The target was the dinitrogenase iron-molybdenum cofactor biosynthesis protein from Heliobacteriaceae, possibly one domain of it: MAIKVAVASSDGKLVNQHFGHTREFLIFEVDHQGFRFLEKRPVVPHCSCDGAPPPTAKTSVESLTDCRVVLVTRIGDGPQEKLKSLGINCIISYDFIENALNEIVSSEIASS
The binder was a nanobody of 112 residues, and this was the starting design: EVQLVESGGGLVQAGGSLRLSCVASGIIDEDALMAWYRQPPGNERDWVATILRGSTNYADSVKGRFTVSRDNAKNTLYLQMNSLEPEDTATYYCWDLARNIWGQGTLVTVSS

This is the structural model for those sequences.
Amino acid sequence: MAIKVAVASSDGKLVNQHFGHTREFLIFEVDHQGFRFLEKRPVVPHCSCDGAPPPTAKTSVESLTDCRVVLVTRIGDGPQEKLKSLGINCIISYDFIENALNEIVSSEIASS
Amino acid sequence: EVQLVESGGGLVQAGGSLRLSCVASGIIDEDALMAWYRQPPGNERDWVATILRGSTNYADSVKGRFTVSRDNAKNTLYLQMNSLEPEDTATYYCWDLARNIWGQGTLVTVSS
């Protein structure tokens, strides 16, 4: 079955953003046959610089609960533990988005 | 600032072909995600095709008939449309994901 993969990217070609710094994720649908782009998903970072977020604001983790994989260049221990507790695999990558997604296509995560 | 300009639209009979062009005023990254969307009269904008590096994806309704490609030397994204059907009548837009910019659109009208 298809899964959703979130990619931290600012240039639409590389996995190039830190989980905590990205302002958006690119969401792809991935299965054993390939991948396709779904949407650009903006996120409101949990940020001490602007004070408390609005009561209904979602963190980056909460914005990705429909995903099974997150591709980032780095991630802090806190968010990584939250993703793991939700069954979301976090993969560290600096590769082309295309290459990183094709590795997931070939992996057991994308197998039906 | 990059601007996108679509061209190549027009009136064509069913079964005919057209090639749309999307020319950028600046450099298009050959590896970055770009897409074609279309908006049928009185309807919402629908996804048509995506190109990410060497990978292409198509909406089921156009698969096998449309081909997306890009020419980096000309900063141009193309959509080759074959076997056109009246349902393909729409304004076609190109989209640069990284910059989140759209062209102004080019109208394609397919008569029966």

No laboratory measurements entered this work: the structures, contacts and binding effects were all computational predictions. Both chains are numbered sequentially as shown.

The modelled site combined a greasy strand surface (Leu26, Phe28, Phe35 and Phe37 of the target) with charged surroundings: Lys13 in a loop, Arg36 and Lys40 on strands, and Glu98 on a helix. In the starting design, binder CDR1 faced the Lys13 loop. Asp29 formed a salt bridge with Lys13, Asp31 lay against Lys13 and Phe96, and Leu33 joined Gly12 backbone to backbone while covering Phe28 and Phe37. In CDR2, Leu52 sat on Phe28, Phe35 and Ile97, Arg53 and Ser55 engaged Glu98, and Asn57 reached the Phe35 backbone beside Arg36. In CDR3, Leu97 covered Leu26, Phe37 and Lys40, and Ala98 touched Asp11. This design was the first parent, and each mutant below was compared with the parent of the moment.

The mutant Ala32Arg/Ser55Arg/Asn57Gly was predicted to be strongly damaging, and the parent was kept. In the parent, binder Ser55 hydrogen-bonded to Glu98 and touched Phe35, Asn57 bonded to the Phe35 backbone, and Ala32 only grazed the Lys13 loop. The model could not place the three new residues reliably. An arginine at 55 should have suited the charge of Glu98, so its bulk in place of a small serine was perhaps the greater problem, although the three mutations were not separated.

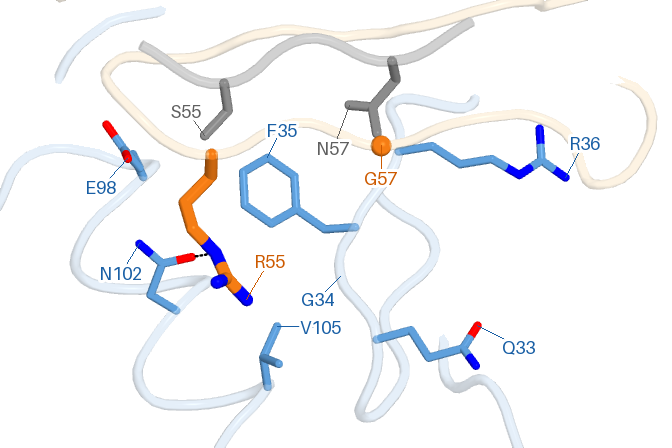
Binder mutations Ser55Arg and Asn57Gly near target residues Phe35, Arg36 and Glu98, with the old side chains gray, the new ones orange and the target blue. Each close-up shows one of several predicted models, with close polar atoms joined by dashes; the discussion ignores those that don't recur across predictions.

With Leu33Ile and Asn57Ile together, predicted binding was far weaker, and the parent stayed in place. Leu33 had covered target Phe28 and Phe37 while its backbone paired with Gly12, and Asn57 had sat against Arg36. Neither isoleucine received a dependable position. Leucine and isoleucine are similar in size and greasiness, so the mutation at 33 was chemically mild. A hydrophobic side chain beside charged Arg36 may have been the poorer match, but the pair was tested only together.

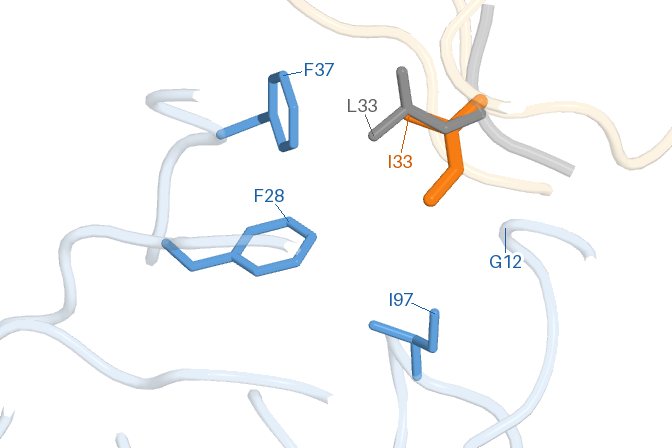
Binder mutation Leu33Ile near target residues Gly12, Phe28 and Phe37.

The modelled interface deteriorated sharply in Asp29Gln/Asp31Gln/Asn57Glu, which did not replace the parent. Asp29 had formed a salt bridge with target Lys13, and Asp31 had rested against Lys13 and Phe96. Glutamine is polar but uncharged, so losing both acids near Lys13 may have contributed. Glu57 placed a negative charge near Arg36, which looks favorable on paper. No trustworthy contacts were modelled for any of the three, so their separate effects remained unknown.

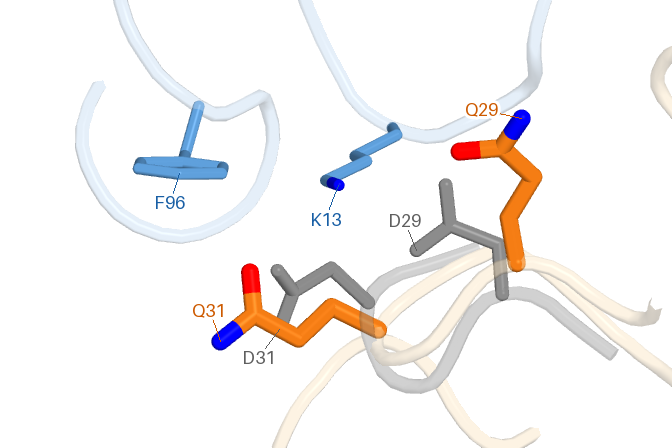
Binder mutations Asp31Gln and Asp29Gln near target residues Lys13 and Phe96.

Leu52Trp combined with Ser55Asp was predicted to be severely damaging, leaving the parent unchanged. The original Leu52 filled a greasy patch formed by target Phe28, Phe35 and Ile97, while Ser55 bonded to Glu98. The replacements had no reliable modelled contacts. Aspartate at 55 would bring a negative charge toward the negative Glu98, a likely source of repulsion, though the much larger tryptophan at 52 could equally have been responsible.

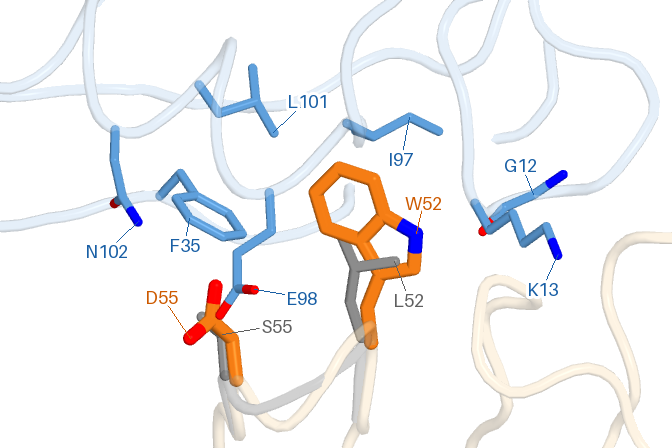
Binder mutations Leu52Trp and Ser55Asp, laid onto the earlier design's pose, near target residues Phe35, Ile97 and Glu98.

The mutant Asp29Thr/Asn57Asp/Leu97Gly was predicted to be advantageous and became the new parent. Thr29 lost the salt bridge to target Lys13 and had no steady contact. Asp57 gave up the bond to the Phe35 backbone but formed a salt bridge with Arg36. Gly97 kept its backbone hydrogen bond to Lys40 while losing the side-chain contacts with Leu26, Phe37 and Lys40. Elsewhere, the Glu30 backbone gained a bond to Lys13, Leu33 exchanged Phe28 for Leu26, and binder Lys63 came close to the like-charged Arg36. The new pairing of opposite charges at 57 is a plausible source of the gain, but the mutations were not isolated.

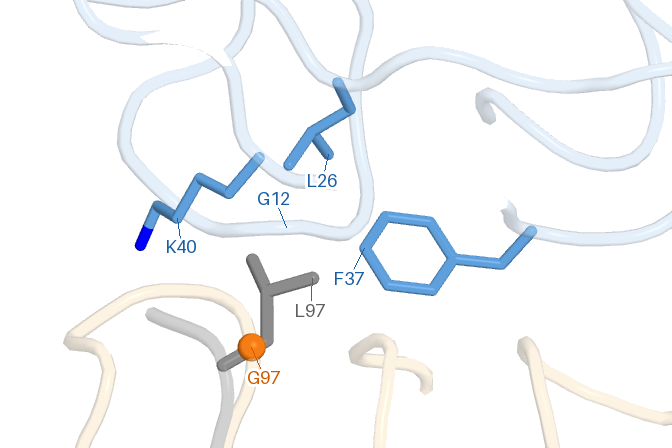
Binder mutation Leu97Gly near target residues Leu26, Phe37 and Lys40.

In the mutant Leu52Asn/Gly54Tyr/Ser55Thr, predicted binding was greatly reduced, and the parent was retained. Leu52 now lay against target Phe28, Phe35, Ile97 and Glu98; the Gly54 backbone bonded to Glu98, as did Ser55. All three contact sets became uncertain after mutation. Asparagine is polar and would be expected to suit the greasy patch under position 52 poorly, but the data from this mutant alone could not assign the loss.

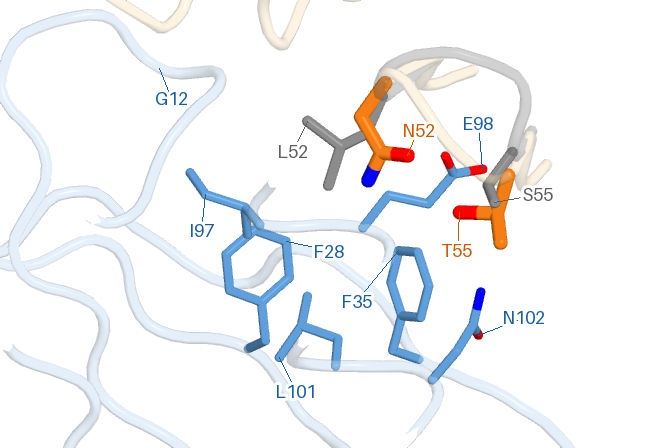
Binder mutations Leu52Asn and Ser55Thr, laid onto the earlier design's pose, near target residues Phe28, Phe35, Ile97 and Glu98.

Asp31Ser with Gly97Ala was predicted to be highly damaging, so the parent did not change. Here the contacts could be followed. Ser31 still touched target Phe96 but no longer Lys13, and Ala97 preserved the backbone hydrogen bond to Lys40. Removing a negative charge near Lys13 may have weakened the pairing. Even so, the visible contact change was small, and did not fully explain so large a drop.

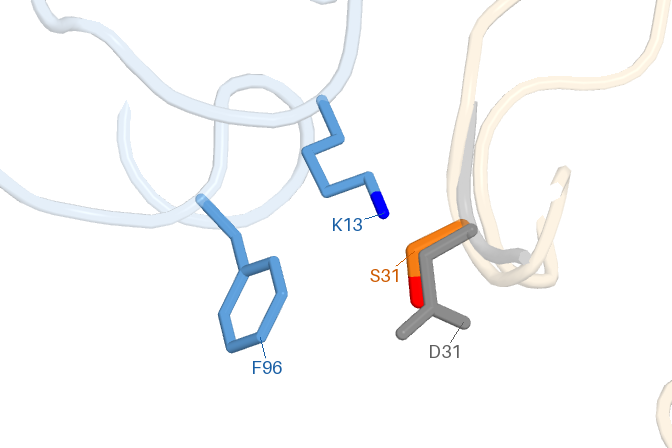
Binder mutation Asp31Ser near target residues Lys13 and Phe96.

The modelled interface was much worse with Thr50Tyr, Leu52Arg and Asn100Tyr combined, and the parent was carried forward. Thr50 and Asn100 had made only marginal contact, with target Phe37 and Lys40 respectively, whereas Leu52 was a central hydrophobic residue. No new contact was modelled with confidence. Placing a charged arginine against Phe28, Phe35 and Ile97 is the plainest suspect, although two bulky tyrosines arrived with it.

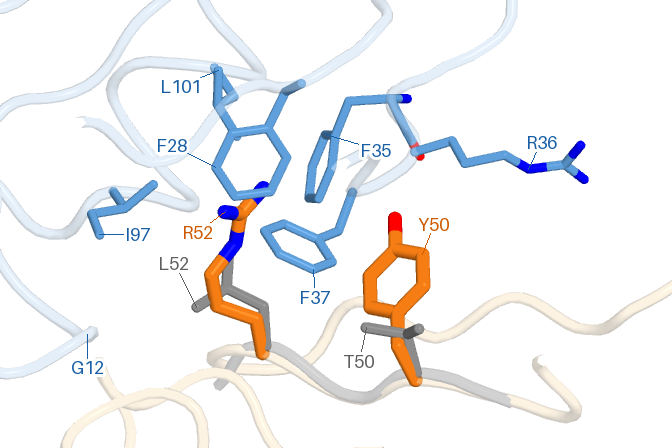
Binder mutations Leu52Arg and Thr50Tyr, laid onto the earlier design's pose, near target residues Phe28, Phe35, Phe37 and Ile97.

For Asp31Tyr/Asp57Ser, predicted binding was far weaker than for the parent, which was kept. Asp31 had lain against target Lys13 and Phe96, and Asp57 had held its salt bridge with Arg36. Both replacements are uncharged, so two acids facing basic target residues were lost at once. That loss probably mattered, but the model gave no firm contacts for either new residue and the two effects could not be divided.

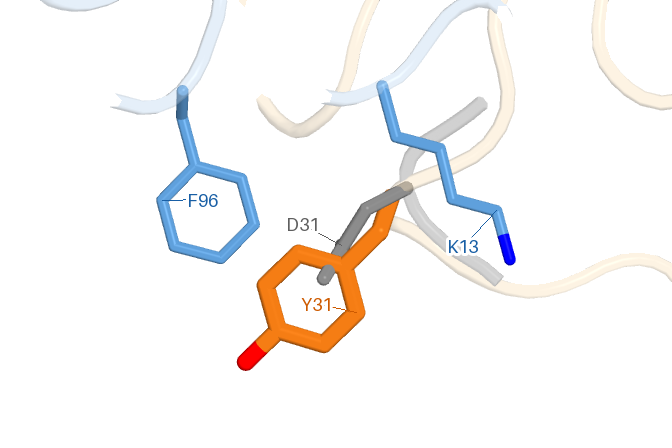
Binder mutation Asp31Tyr near target residues Lys13 and Phe96.

Glu30Met/Thr50Asn/Arg53Leu was predicted to be strongly damaging, and the parent remained. Arg53 had formed a salt bridge with target Glu98, bonded to Asn99 and covered Phe96. Glu30 had contacted Lys13 through its backbone, and Thr50 had scarcely reached Phe37. Contacts after mutation were unresolved. Leucine cannot replace the positive charge opposite Glu98, which may account for part of the loss.

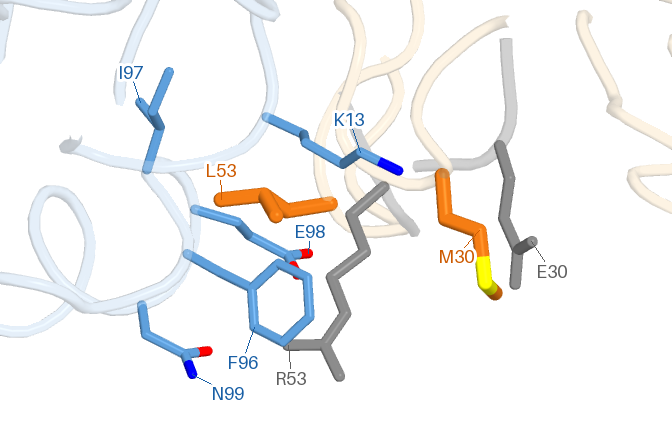
Binder mutations Arg53Leu and Glu30Met, laid onto the earlier design's pose, near target residues Lys13, Phe96, Glu98 and Asn99.

Predicted binding was improved by Gly97Ile together with Arg99Tyr, and this mutant became the parent. Ile97 retained the backbone hydrogen bond to target Lys40 and added a hydrophobic contact with Phe37. Tyr99 made only slight contact with Ser10, Asp11 and Lys40. Around them, the Ile28 backbone gained a bond to Lys13, Ala32 settled against Lys13, and Leu33 recovered Phe28, while Trp95 lost Phe37. Removing the positive Arg99 from the neighborhood of positive Lys40 may have helped, but the contributions of 97 and 99 were not separated.

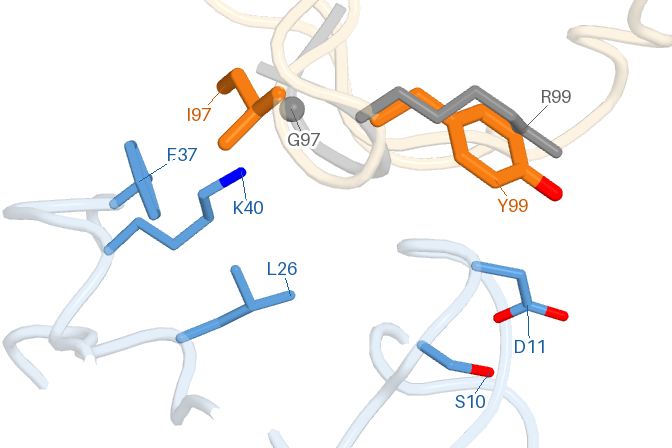
Binder mutations Gly97Ile and Arg99Tyr near target residues Asp11, Phe37 and Lys40.

Ala32Leu plus Leu52Phe was predicted to be severely damaging, and the parent held its place. Ala32 had rested on target Lys13, and Leu52 on Phe28, Phe35, Ile97 and Glu98. Both new side chains are hydrophobic and larger than those they replaced, so crowding is a reasonable inference. The model did not settle on contacts for either, leaving the responsible position open.

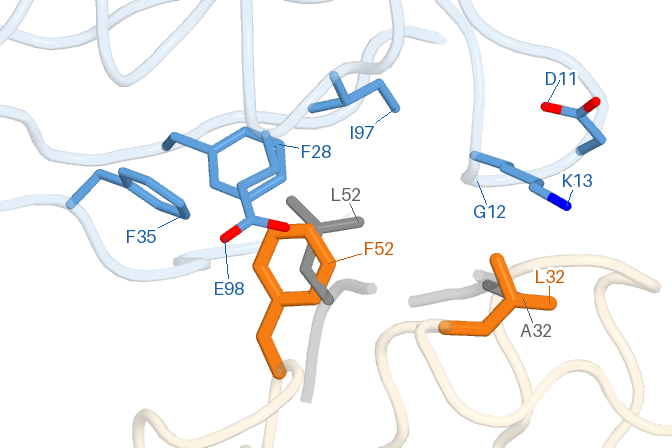
Binder mutations Leu52Phe and Ala32Leu near target residues Lys13, Phe28, Phe35 and Ile97.

The modelled interface deteriorated greatly in Ile97Gln/Ala98Phe, and the parent was not replaced. Ile97 had touched target Phe37, Ala98 had touched Asp11, and both had bonded to Lys40 through their backbones. These interactions could not be confirmed in the mutant. Phenylalanine is far bulkier than alanine and may not have fitted at 98, but the polar glutamine at 97 was changed at the same time.

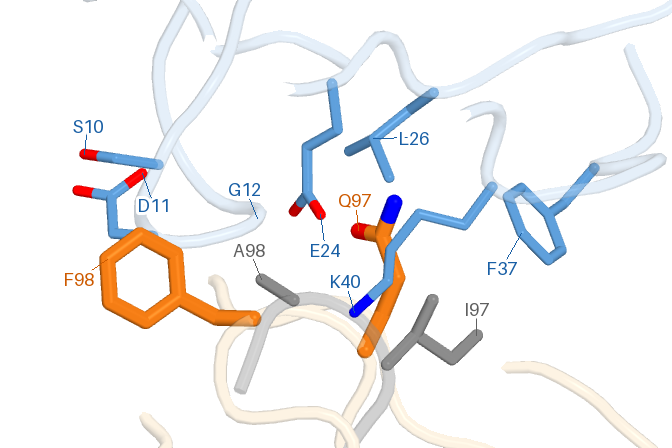
Binder mutations Ala98Phe and Ile97Gln, laid onto the earlier design's pose, near target residues Asp11, Phe37 and Lys40.

With Leu52Tyr/Arg53Gly/Gly54Lys, predicted binding was greatly weakened, and the parent was retained. Leu52 had covered the greasy patch, Arg53 had formed the salt bridge with target Glu98, and the Gly54 backbone had bonded to the same glutamate. None of the replacements had a well-defined contact. Glycine at 53 removed the side chain that paired with Glu98, a probable cost that Lys54, though also positive, evidently did not offset in the prediction.

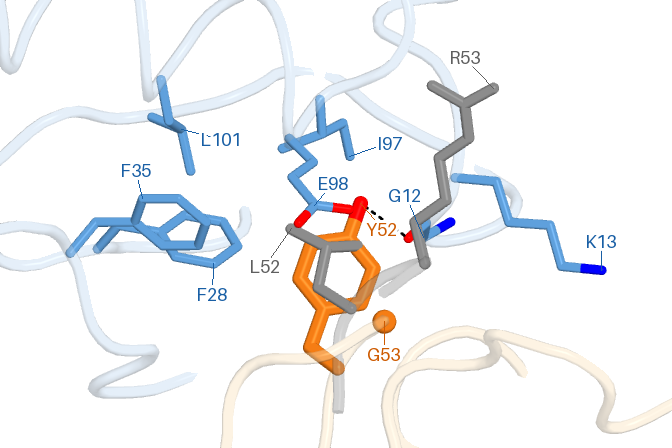
Binder mutations Leu52Tyr and Arg53Gly near target residues Phe28, Phe35, Ile97 and Glu98.

Asp31Tyr, Leu52Phe and Ile97Asn in combination were predicted to be highly damaging, and the parent stood. The mutant altered three contact areas at once: target Lys13 and Phe96 at position 31, the patch around Phe28 and Phe35 at 52, and Phe37 at 97. The modelled placement of all three was unreliable. Polar asparagine is a weaker partner for Phe37 than isoleucine, but this was only one of several possible causes.

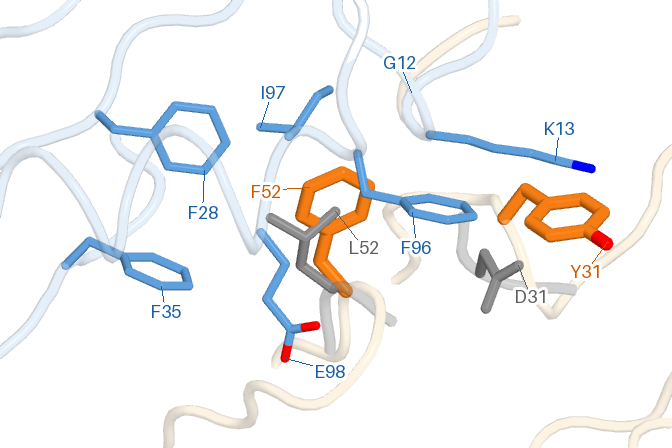
Binder mutations Leu52Phe and Asp31Tyr, laid onto the earlier design's pose, near target residues Lys13, Phe28, Phe35 and Phe96.

Gly54Gln/Ser55Thr was predicted to be tolerated: predicted binding was essentially unchanged, and the parent was kept. Gln54 preserved the backbone hydrogen bond to target Glu98, and Thr55 kept every contact of Ser55 with Phe35 and Glu98. Threonine is only slightly larger than serine and carries the same hydroxyl group, which fits this result. Asp31 lost its contact with Lys13 and Trp47 its contact with Arg36, without a clear predicted penalty.

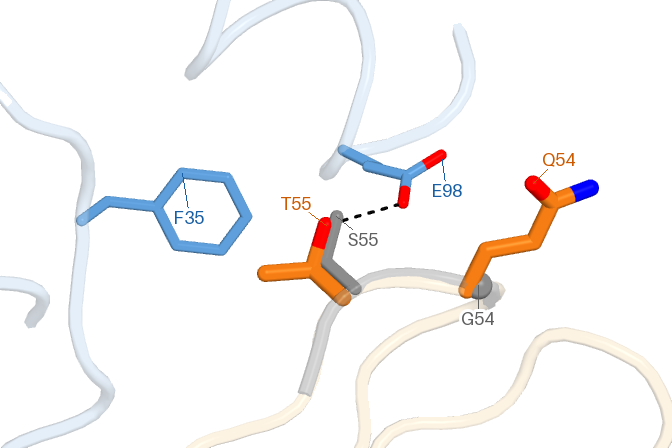
Binder mutations Ser55Thr and Gly54Gln near target residues Phe35 and Glu98.

Predicted binding was far weaker for Ile28Leu/Asp31Trp/Ala98Asp, and the parent did not change. Ile28 had bonded to target Lys13 through its backbone, Asp31 had covered Lys13 and Phe96, and Ala98 had touched Asp11. No dependable contacts remained to compare. Asp98 would set a negative charge near the negative Asp11, a likely but unisolated contributor.

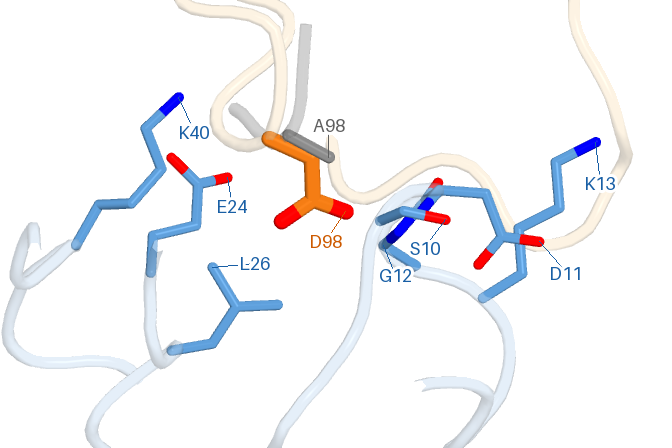
Binder mutation Ala98Asp, laid onto the earlier design's pose, near target residues Asp11, Lys13 and Lys40.

The mutant Leu52Ile/Gly54Tyr/Tyr99Leu left predicted binding about the same, so the parent was again retained. Ile52 kept target Phe35 and Ile97 but lost Phe28 and Glu98, and Leu33 also lost Phe28. Tyr54 maintained the backbone bond to Glu98, while Leu99 merely brushed Ser10. Isoleucine preserved the size and hydrophobic character of leucine, which may explain why position 52 accepted it.

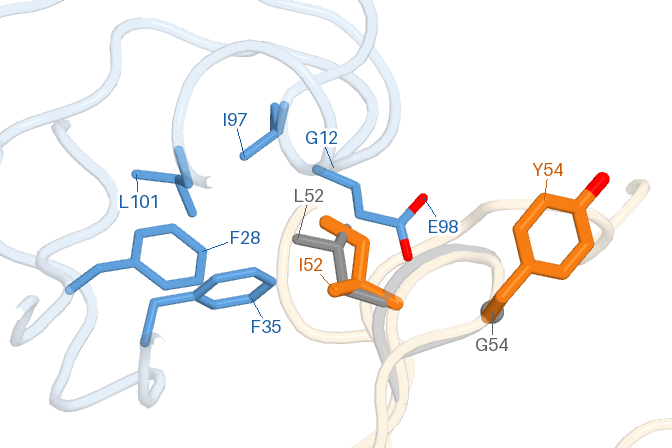
Binder mutations Leu52Ile and Gly54Tyr near target residues Phe28, Phe35, Ile97 and Glu98.

The overall best design was therefore the Gly97Ile/Arg99Tyr mutant, which differed from the start by Asp29Thr, Asn57Asp, Leu97Ile and Arg99Tyr, and whose predicted binding was much stronger than that of the start: EVQLVESGGGLVQAGGSLRLSCVASGIITEDALMAWYRQPPGNERDWVATILRGSTDYADSVKGRFTVSRDNAKNTLYLQMNSLEPEDTATYYCWDIAYNIWGQGTLVTVSS

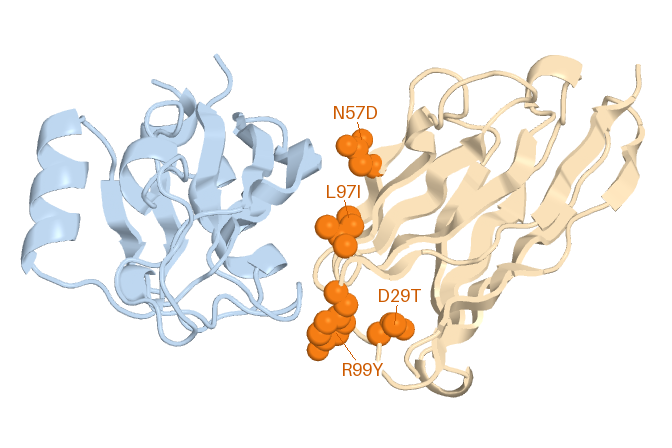
The whole final complex, with the target pale blue, the binder pale orange and the side chains that differ from the start shown as orange spheres.

Taken together, the predictions favored a binder that set a medium-sized hydrophobic side chain at position 52 against target Phe28, Phe35 and Ile97. Leucine served there and isoleucine was tolerated, whereas every mutant with an aromatic, asparagine or arginine at 52 fared much worse, always alongside other mutations. Leu33 supported the same greasy surface.

Around that core, charge matching was favored. Arg53 suited Glu98, and both mutants that removed it were strongly damaging. Asp57 suited Arg36: it arrived in an improved mutant, and its replacement by serine, together with Asp31Tyr, was damaging. Asp31 near Lys13 was best left alone, since all its replacements accompanied large losses. Asp29 was dispensable in at least one combination, despite its original salt bridge.

Position 55 favored a small hydroxyl side chain, serine or threonine, facing Glu98; arginine and aspartate appeared only in damaging mutants. Position 54 was more permissive, as glutamine and tyrosine were each tolerated in one mutant while the backbone bond to Glu98 persisted. Small alanines at 32 and 98 were also favored over the larger or charged residues tried.

Position 97 was less clear. Isoleucine appeared in the best design, yet the earlier exchange of leucine for glycine also belonged to an improved mutant, so the backbone bond to Lys40 may matter as much as the side chain. Tyrosine or leucine at 99 was acceptable. The predictions advise against polar or oversized residues over the phenylalanine patch, acids facing Asp11 or Glu98, and the loss of acids facing Lys13 and Arg36. Most of these lessons rest on combined mutations, so single mutants would be needed to confirm them.